The target was FliT, a flagellar protein from Chitinibacteraceae. Its site was a mostly helical surface, with aromatic and aliphatic side chains set among polar and charged ones.

Target sequence: MEELDTTQLLTAFNLLTRRMLGEARNARWDDMLADQQVWLTLQDELRDIQWENYSPEQRDVLKTLLVDTQQAIDELTALCAVWRPQLAAMLNGLHNSSRLRSAYRV

The starting design was an 84-residue minibinder that met this surface mainly through its third helix.

Starting sequence: DELDEVLALIAEAEREARAIAEEPGSPETRRKRREAVRDFLEELRELGREARRAKREGKKEKLEEVKWRVVLRYPFFKFAMVFL

Predicted complex (target, then binder):
Amino acid sequence: MEELDTTQLLTAFNLLTRRMLGEARNARWDDMLADQQVWLTLQDELRDIQWENYSPEQRDVLKTLLVDTQQAIDELTALCAVWRPQLAAMLNGLHNSSRLRSAYRV
Amino acid sequence: DELDEVLALIAEAEREARAIAEEPGSPETRRKRREAVRDFLEELRELGREARRAKREGKKEKLEEVKWRVVLRYPFFKFAMVFL
């Protein structure tokens, strides 16, 4: 992607992760799953962070965002695991998606 | 030691990924899960090699980069496995 500002990408990723967590907490699973496509795209763009390009102060901001995002993903994962039996029909659609199969490498 | 910290994170991720590969499921789900775990373990091994190289070359920022790639990549992998 043209945008190379990792802080902006990580901020967007964090905000989307937290939105998905809120949707899951409120049982709005179809909204959460609809957000997943953009979420996977942002995650893929963050794979190649070049930390040597950032000042110590910028790295501190990135670390704070990463820790917060990690915590949000862990909570989201726990909620999805608990509710998976109730989500089975929606998850069947996700497994058949070629885009998701490519993103998960399965 | 920074290298030891990164390698410990990688080792923990490897242990949990292997536990995920052993979870019960249909033959098709188990096959997909094992293949995904195999790919992830290979990715972690490469991150371990990058960490060791960064330490040898005295590149502290690169070593920290590898640490945070593990920190972010591992929760994502766990989430992805819920959807198999």

All structures here were modeled rather than measured, so read every effect on binding as a prediction. Mutations were always in the binder, and each mutant was compared with the reference, meaning the best design up to that point.

## Mutant 1: R69P+F83K+L84F

Binder Arg69 only grazed target Arg47. Phe83 rested against target Leu91 and Leu94 with a backbone hydrogen bond to His95, and the binder's terminal Leu84 made another to target Arg84. With these mutations, binding would probably be severely compromised. No reliable pose emerged. A charge beside two leucines and a proline within helix 3 were both plausible causes.

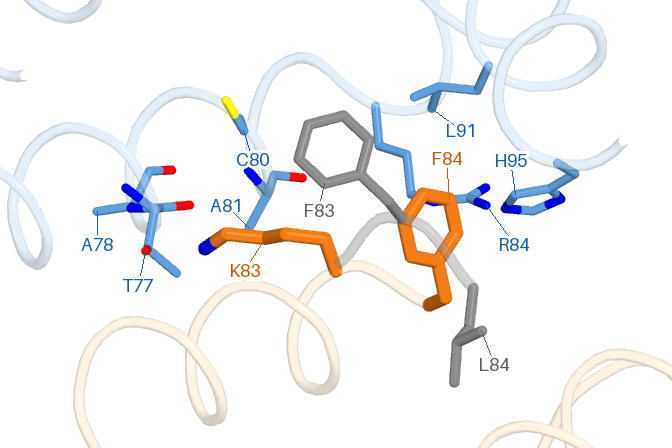
F83K+L84F laid onto the earlier pose near target Arg84, Leu91 and His95, with old side chains gray, new ones orange and target residues blue. The close-ups each come from a single predicted structure, whose polar contacts are dashed; the discussion ignores those that don't recur across predictions.

## Mutant 2: E64M+F79L

Binder Glu64 formed a salt bridge with target Lys63, while Phe79 lay against target Trp39, Leu76 and Thr77. The mutant was predicted to bind less tightly than the reference. Its placement was uncertain, so either the lost charge pair or the smaller hydrophobic side chain could have mattered.

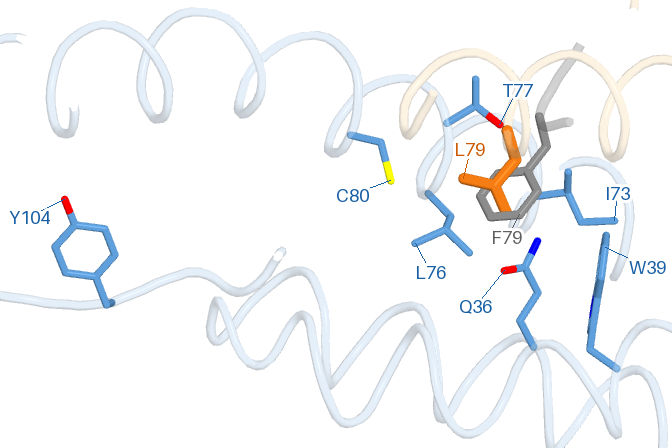
F79L among target Trp39, Ile73, Leu76 and Thr77.

## Mutant 3: K32H+E61D+L84G

Lys32 in helix 2 had no steady partner, Glu61 leaned on target Arg59, and Leu84 bonded through its backbone to target Arg84. Modeling suggested that the mutations loosened binding. Without a dependable pose, the shorter acid and the floppier terminus remained only possible explanations.

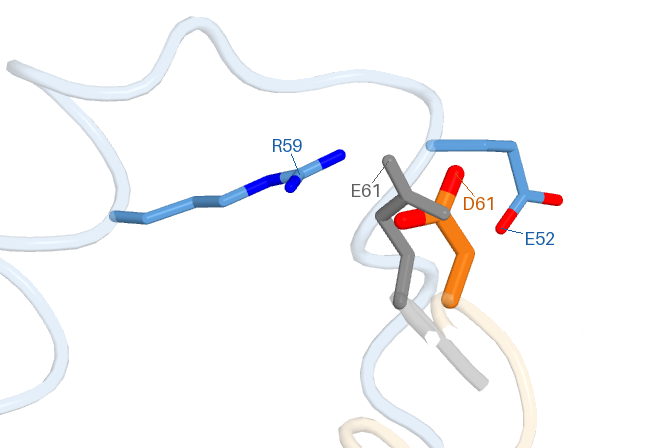
E61D beside target Glu52 and Arg59.

## Mutant 4: F76M

Phe76, on helix 3, contacted target Trp39, Leu40 and Gln43. With methionine here, binding would probably improve, and this mutant became the reference. Met76 kept target Trp39 and Gln43 and reached Phe13 in place of Leu40. A flexible, unbranched side chain likely fitted between the target's aromatic residues better than a rigid ring.

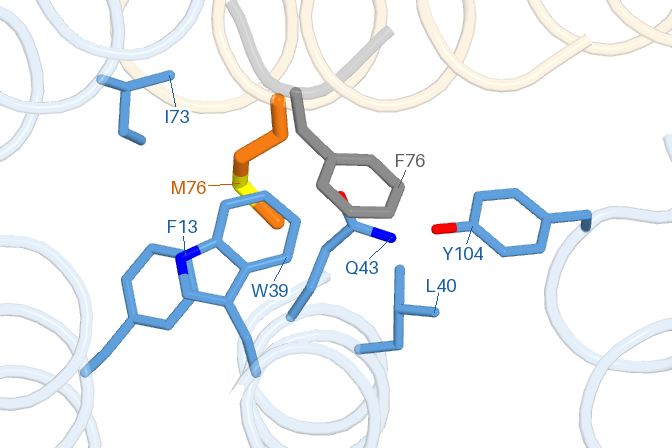
F76M with target Phe13, Trp39, Leu40 and Gln43.

## Mutant 5: R33H+E35L+E43S

These positions all lay on helix 2. Arg33 sat near the like-charged target Arg84, Glu35 had no steady contact, and Glu43 brushed target Arg47. The computed complex was less tight than the reference. None of the new residues engaged the target, and binder Glu65 lost its hydrogen bond to the backbone of target Trp51. Any relief of charge repulsion was apparently outweighed, though the contacts did not show which mutation was responsible.

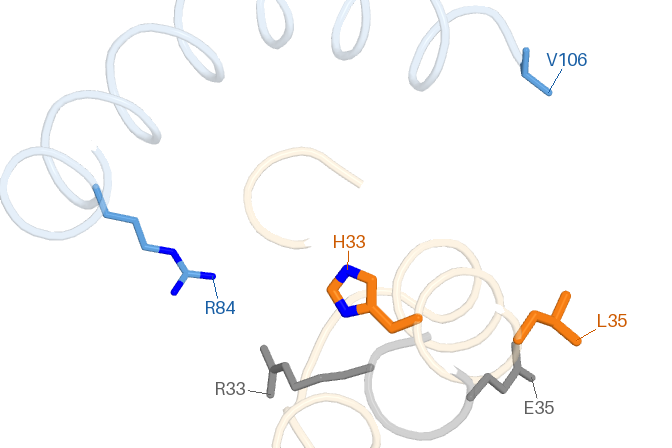
R33H+E35L with target Arg84 and Val106.

## Mutant 6: E42R+R73E

Glu42 on helix 2 made no lasting contact, and Arg73 on helix 3 just reached target Gln43. The modeled complex suggested essentially unchanged binding, so the reference stayed. Arg42 found no partner and Glu73 only skimmed target Arg47, perhaps too lightly for the opposite charges to help.

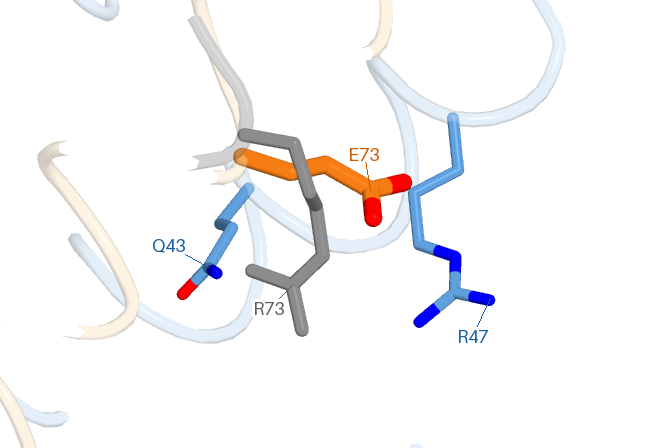
R73E near target Gln43 and Arg47.

## Mutant 7: W68K+V71L+R73E

Binder Trp68 spread across target Trp51, Lys63, Leu66 and Val67. Val71 and Arg73 made glancing contact with target Gln70 and Gln43, respectively. If these mutations were made, binding would probably suffer greatly. The binder could not be placed with confidence. Since R73E had been tolerated in mutant 6, suspicion fell on the other two mutations, at least in this sequence background.

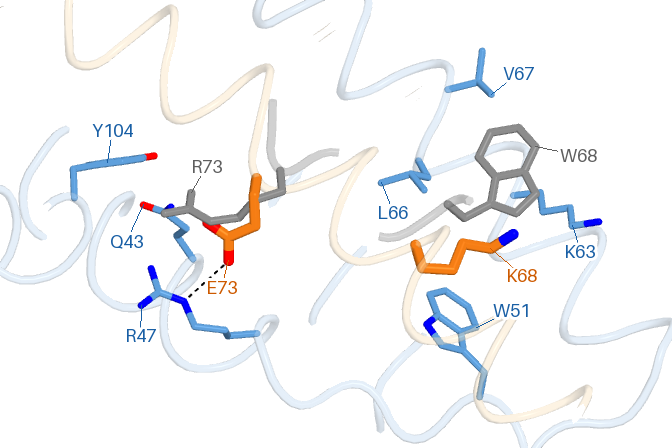
W68K+R73E with target Arg47, Trp51, Lys63, Leu66 and Val67.

## Mutant 8: E65M+M76Y+M81W

Binder Glu65 lay along target Ile49, Gln50 and Trp51, hydrogen bonding to the Trp51 backbone close to the like-charged Glu52. Met76 touched target Phe13, Trp39 and Gln43, and Met81 grazed target Arg84. The mutant was expected to bind less tightly than the reference.

Met65 retained only its packing against target Trp51. Tyr76 traded target Phe13 for Leu40 and a hydrogen bond to Asp44, while Trp81 settled against target Arg84. The gains apparently did not repay the losses, and tyrosine missed Phe13 just as phenylalanine had.

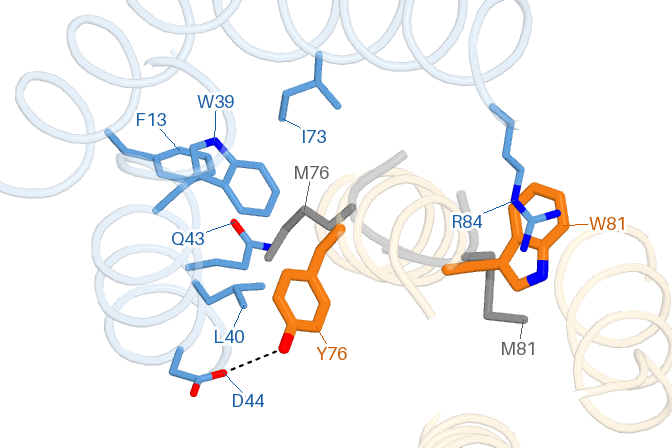
M76Y+M81W with target Phe13, Trp39, Asp44 and Arg84.

## Mutant 9: W68K+V71L+P75A

Trp68 still covered target Trp51, Lys63, Leu66 and Val67, Val71 brushed target Gln70, and Pro75 sat on target Ile73. The modeled complex suggested much tighter binding, and all three mutations were carried forward.

Lys68 kept the tryptophan's partners except Trp51, Leu71 pressed against target Gln70, and Ala75 met both Gln70 and Ile73. Elsewhere, binder Glu61 gained a salt bridge to target Lys63, although Glu65 and Leu72 let go of target Trp51 and Leu66, respectively. Given mutant 7, removing the proline probably let helix 3 sit in a way that accommodated the other two mutations.

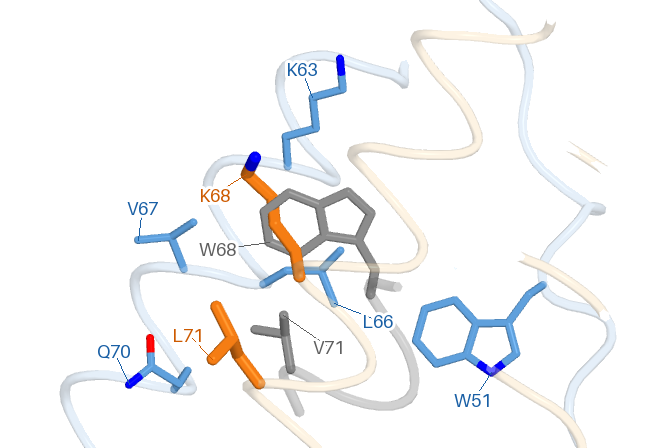
W68K+V71L with target Trp51, Lys63, Leu66, Val67 and Gln70.

## Mutant 10: A75P

This mutation restored proline where Ala75 touched target Gln70 and Ile73. Binding would probably be badly compromised. No trustworthy pose remained, and this time a single position accounted for the change. Proline lacks the amide hydrogen needed for regular helical bonding, so it likely distorted the middle of the binding helix.

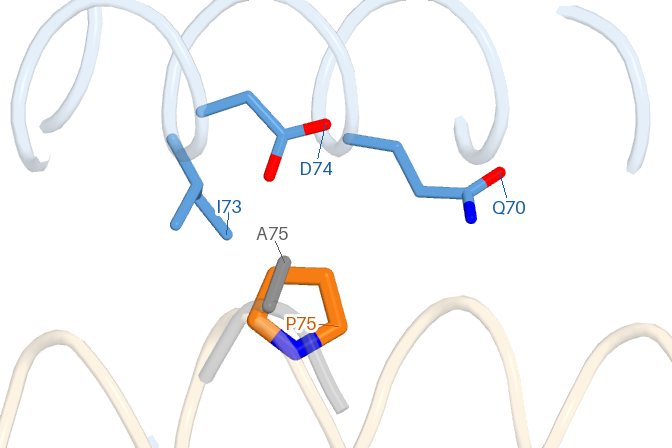
A75P beside target Gln70, Ile73 and Asp74.

## Mutant 11: R73Y

Binder Arg73 now sat close to another positive charge, target Arg47. The tyrosine mutant was predicted to bind far less tightly than the reference. It gave no reliable pose to explain why, but simply removing the positive charge was evidently not enough, and the ring may have fitted poorly.

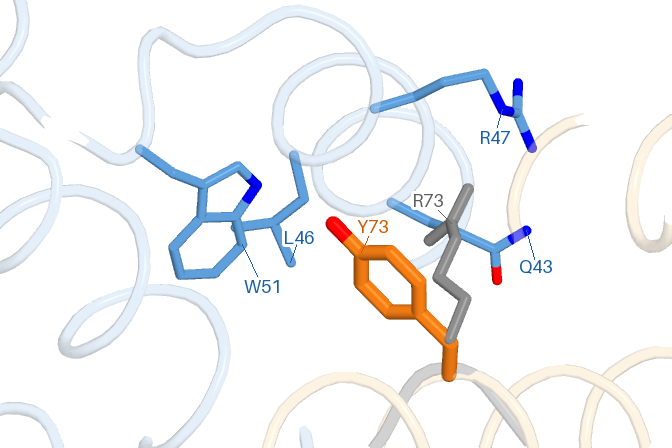
R73Y laid onto the earlier pose near target Gln43, Leu46, Arg47 and Trp51.

## Mutant 12: L9E+D39E

Neither Leu9 on helix 1 nor Asp39 on helix 2 held a steady target contact. Modeling suggested about the same binding, and neither mutation was kept. The longer Glu39 reached target Arg47 in a salt bridge, which may have been too exposed to water to add much.

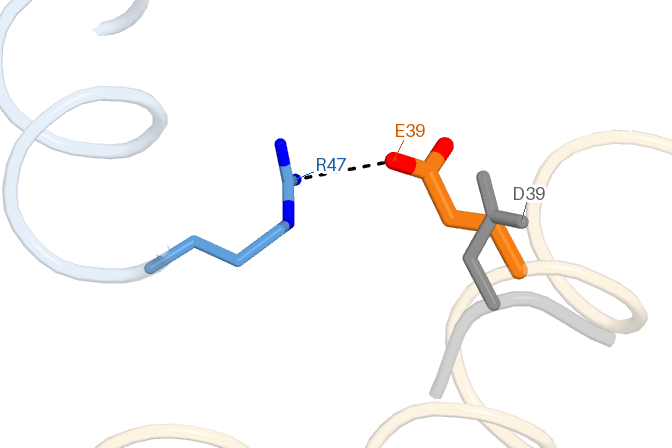
D39E with target Arg47.

## Mutant 13: E43Y+R73D+A75W

Binder Glu43 formed a salt bridge with target Arg47, Arg73 lay near that same arginine, and Ala75 nestled against target Gln70 and Ile73. These mutations would probably weaken binding drastically. The pose became uncertain. Tryptophan plausibly overfilled the alanine's space, though the lost salt bridge or the aspartate could also have contributed.

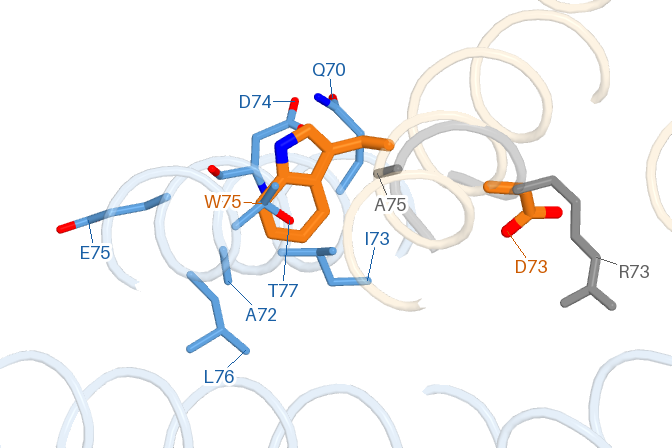
A75W+R73D laid onto the earlier pose near target Gln70, Ile73, Asp74 and Thr77.

## Mutant 14: D39E+Y74K

Asp39 on helix 2 and Tyr74 on helix 3 both lacked steady partners. The mutant was computed to bind about as tightly as the reference, which stayed. Neither new residue engaged the target, so the Glu39 salt bridge in mutant 12 looked marginal.

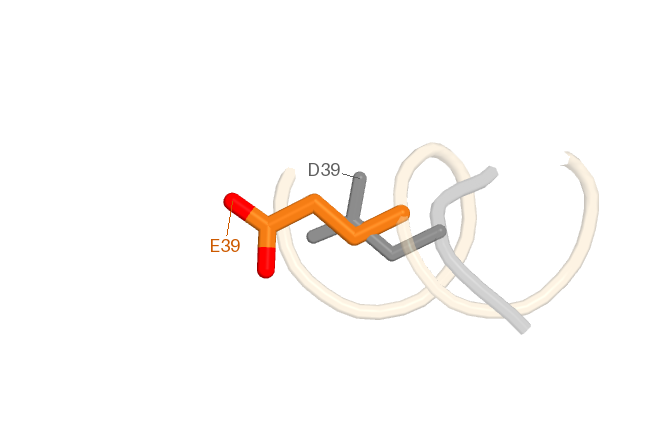
D39E, with no target residue close enough to draw.

## Mutant 15: K62R

Lys62 on helix 3 paired with target Glu52. The modeled complex suggested no real change in binding, and the mutation was not kept. Arg62 preserved the salt bridge and added some packing against Glu52, so either positive side chain seemed to serve.

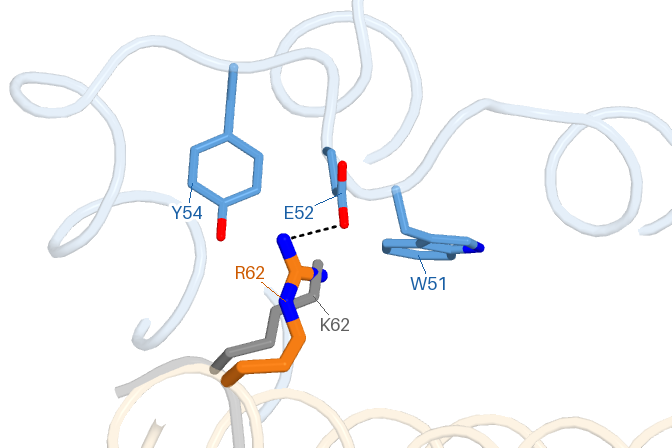
K62R near target Trp51, Glu52 and Tyr54.

## Mutant 16: R73E+F83L

Arg73 still faced target Arg47, while Phe83 contacted target Leu33, Gln36 and Leu91. With both mutations, binding would probably improve, and this mutant became the reference.

Glu73 turned a likely repulsion into a salt bridge with target Arg47. Leu83 kept target Gln36 and Leu91 and exchanged Leu33 for Cys80. Nearby, binder Val82 gained target Thr77 and Ala81, while binder Phe79 lost Thr77. Charge matching and a snugger helix end could each have helped, but their effects could not be separated.

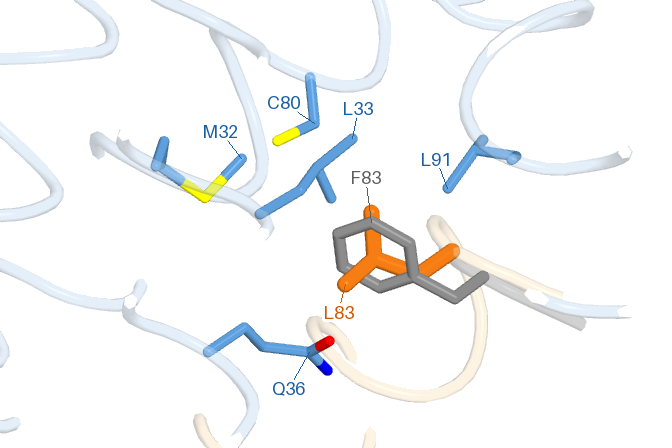
F83L among target Leu33, Gln36, Cys80 and Leu91.

## Mutant 17: R53K+R69Q+L72F

Arg53 on helix 2 had no steady contact, Arg69 lay across target Trp51 and Leu66, and Leu72 touched target Thr69 and Gln70. The predicted complex was less tight than the reference.

Lys53 stayed free, Gln69 hydrogen bonded to target Trp51, and Phe72 reached target Leu10, Phe13, Leu46, Leu66 and Thr69. However, binder Lys62 and Glu65 lost their hydrogen bonds to target Trp51 and Tyr54, respectively. The new packing may have come at the price of a shifted fit along that target loop.

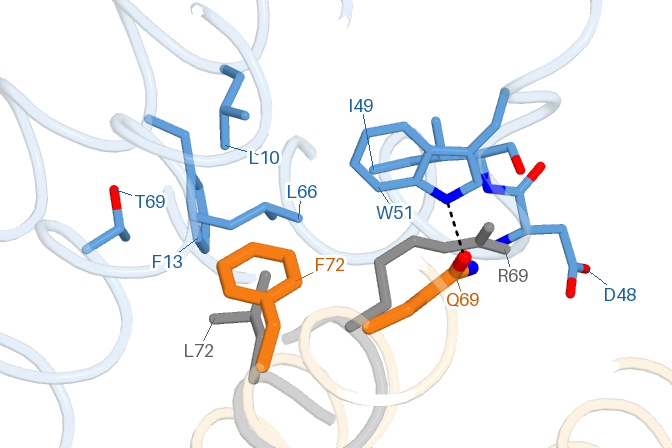
L72F+R69Q with target Leu10, Phe13, Trp51, Leu66 and Thr69.

## Mutant 18: E61G+M76F+V82L

Glu61 touched target Arg59 and paired with Lys63, and Met76 contacted target Phe13, Trp39 and Gln43. Binder Val82 fitted against target Thr77, Cys80 and Ala81, with a backbone hydrogen bond to Arg84. Modeling suggested that the mutations greatly loosened binding, and no dependable pose was found. Undoing F76M likely cost something, and a helix-weakening glycine or a bulkier residue at 82 may have added to it.

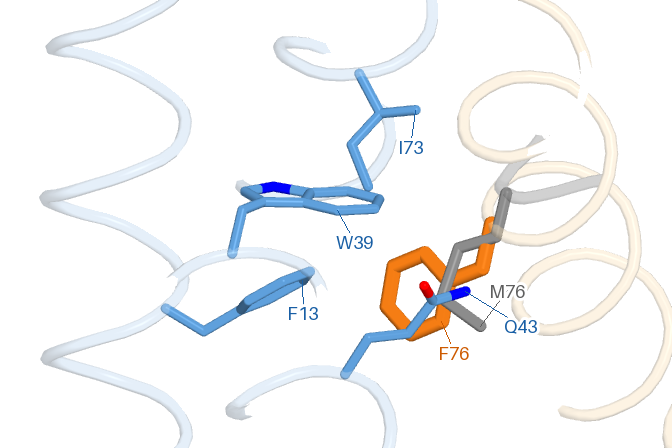
M76F with target Phe13, Trp39, Gln43 and Ile73.

## Mutant 19: L84M

The terminal Leu84 held target Arg84 through a backbone hydrogen bond. With methionine, binding would probably be about the same, so the reference stayed. Met84 made the same bond, as suited a contact that did not use the side chain.

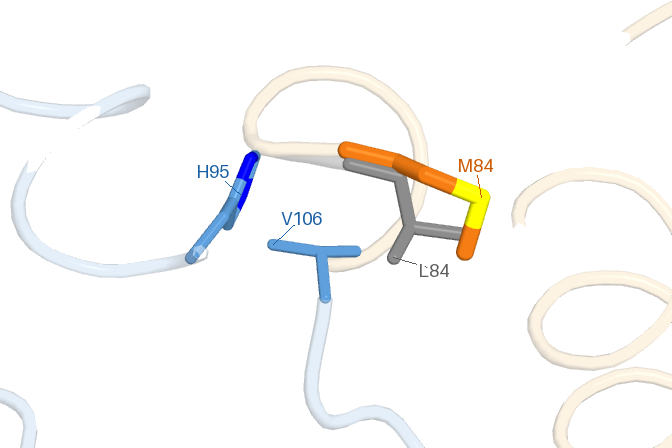
L84M near target His95 and Val106.

## The best design and what the target favored

Mutant 16 was the best overall. It carried W68K+V71L+R73E+P75A+F76M+F83L and was predicted to bind far better than the starting design, with a confidently modeled interface.

Final sequence: DELDEVLALIAEAEREARAIAEEPGSPETRRKRREAVRDFLEELRELGREARRAKREGKKEKLEEVKKRVLLEYAMFKFAMVLL

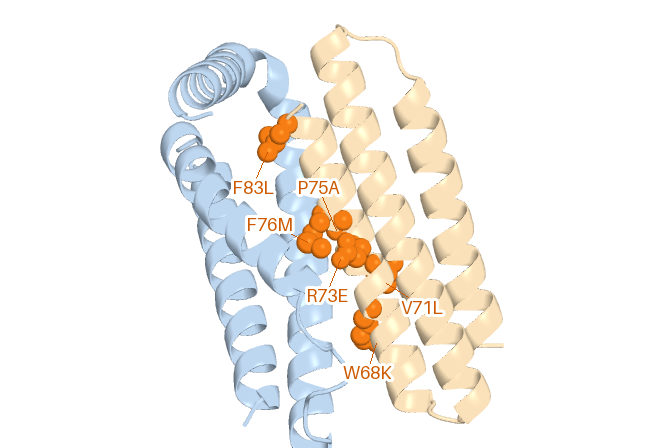
The whole final complex, with the target pale blue, the binder pale orange and side chains that differ from the start as orange spheres.

The predictions favored an unbroken third helix with well-fitted hydrophobic side chains. The clearest preferences were a small alanine at binder position 75, against target Gln70 and Ile73, and a flexible methionine at 76, reaching target Phe13 and Trp39. The binder's aromatic Phe79 and aliphatic Leu71, Leu72, Val82 and Leu83 completed that face, with the long chains of Lys68 and Arg69 covering target Leu66, though none of these was tested alone.

Around that core, the favored design matched charges: binder Glu61 and Glu64 to target Lys63, binder Glu73 to target Arg47, and binder Lys78 to target Asp74. It also kept hydrogen bonds to the target's Trp51 to Tyr54 loop and to target Arg84.

The predictions argued most directly against proline at binder position 75, tyrosine at 73 and aromatic rings at 76. Extra bulk at 72, 75 or 82 and a positive charge at 83 were also suspect, although they appeared only alongside other mutations. Additional contacts did not reliably improve predicted binding, especially when existing hydrogen bonds were lost.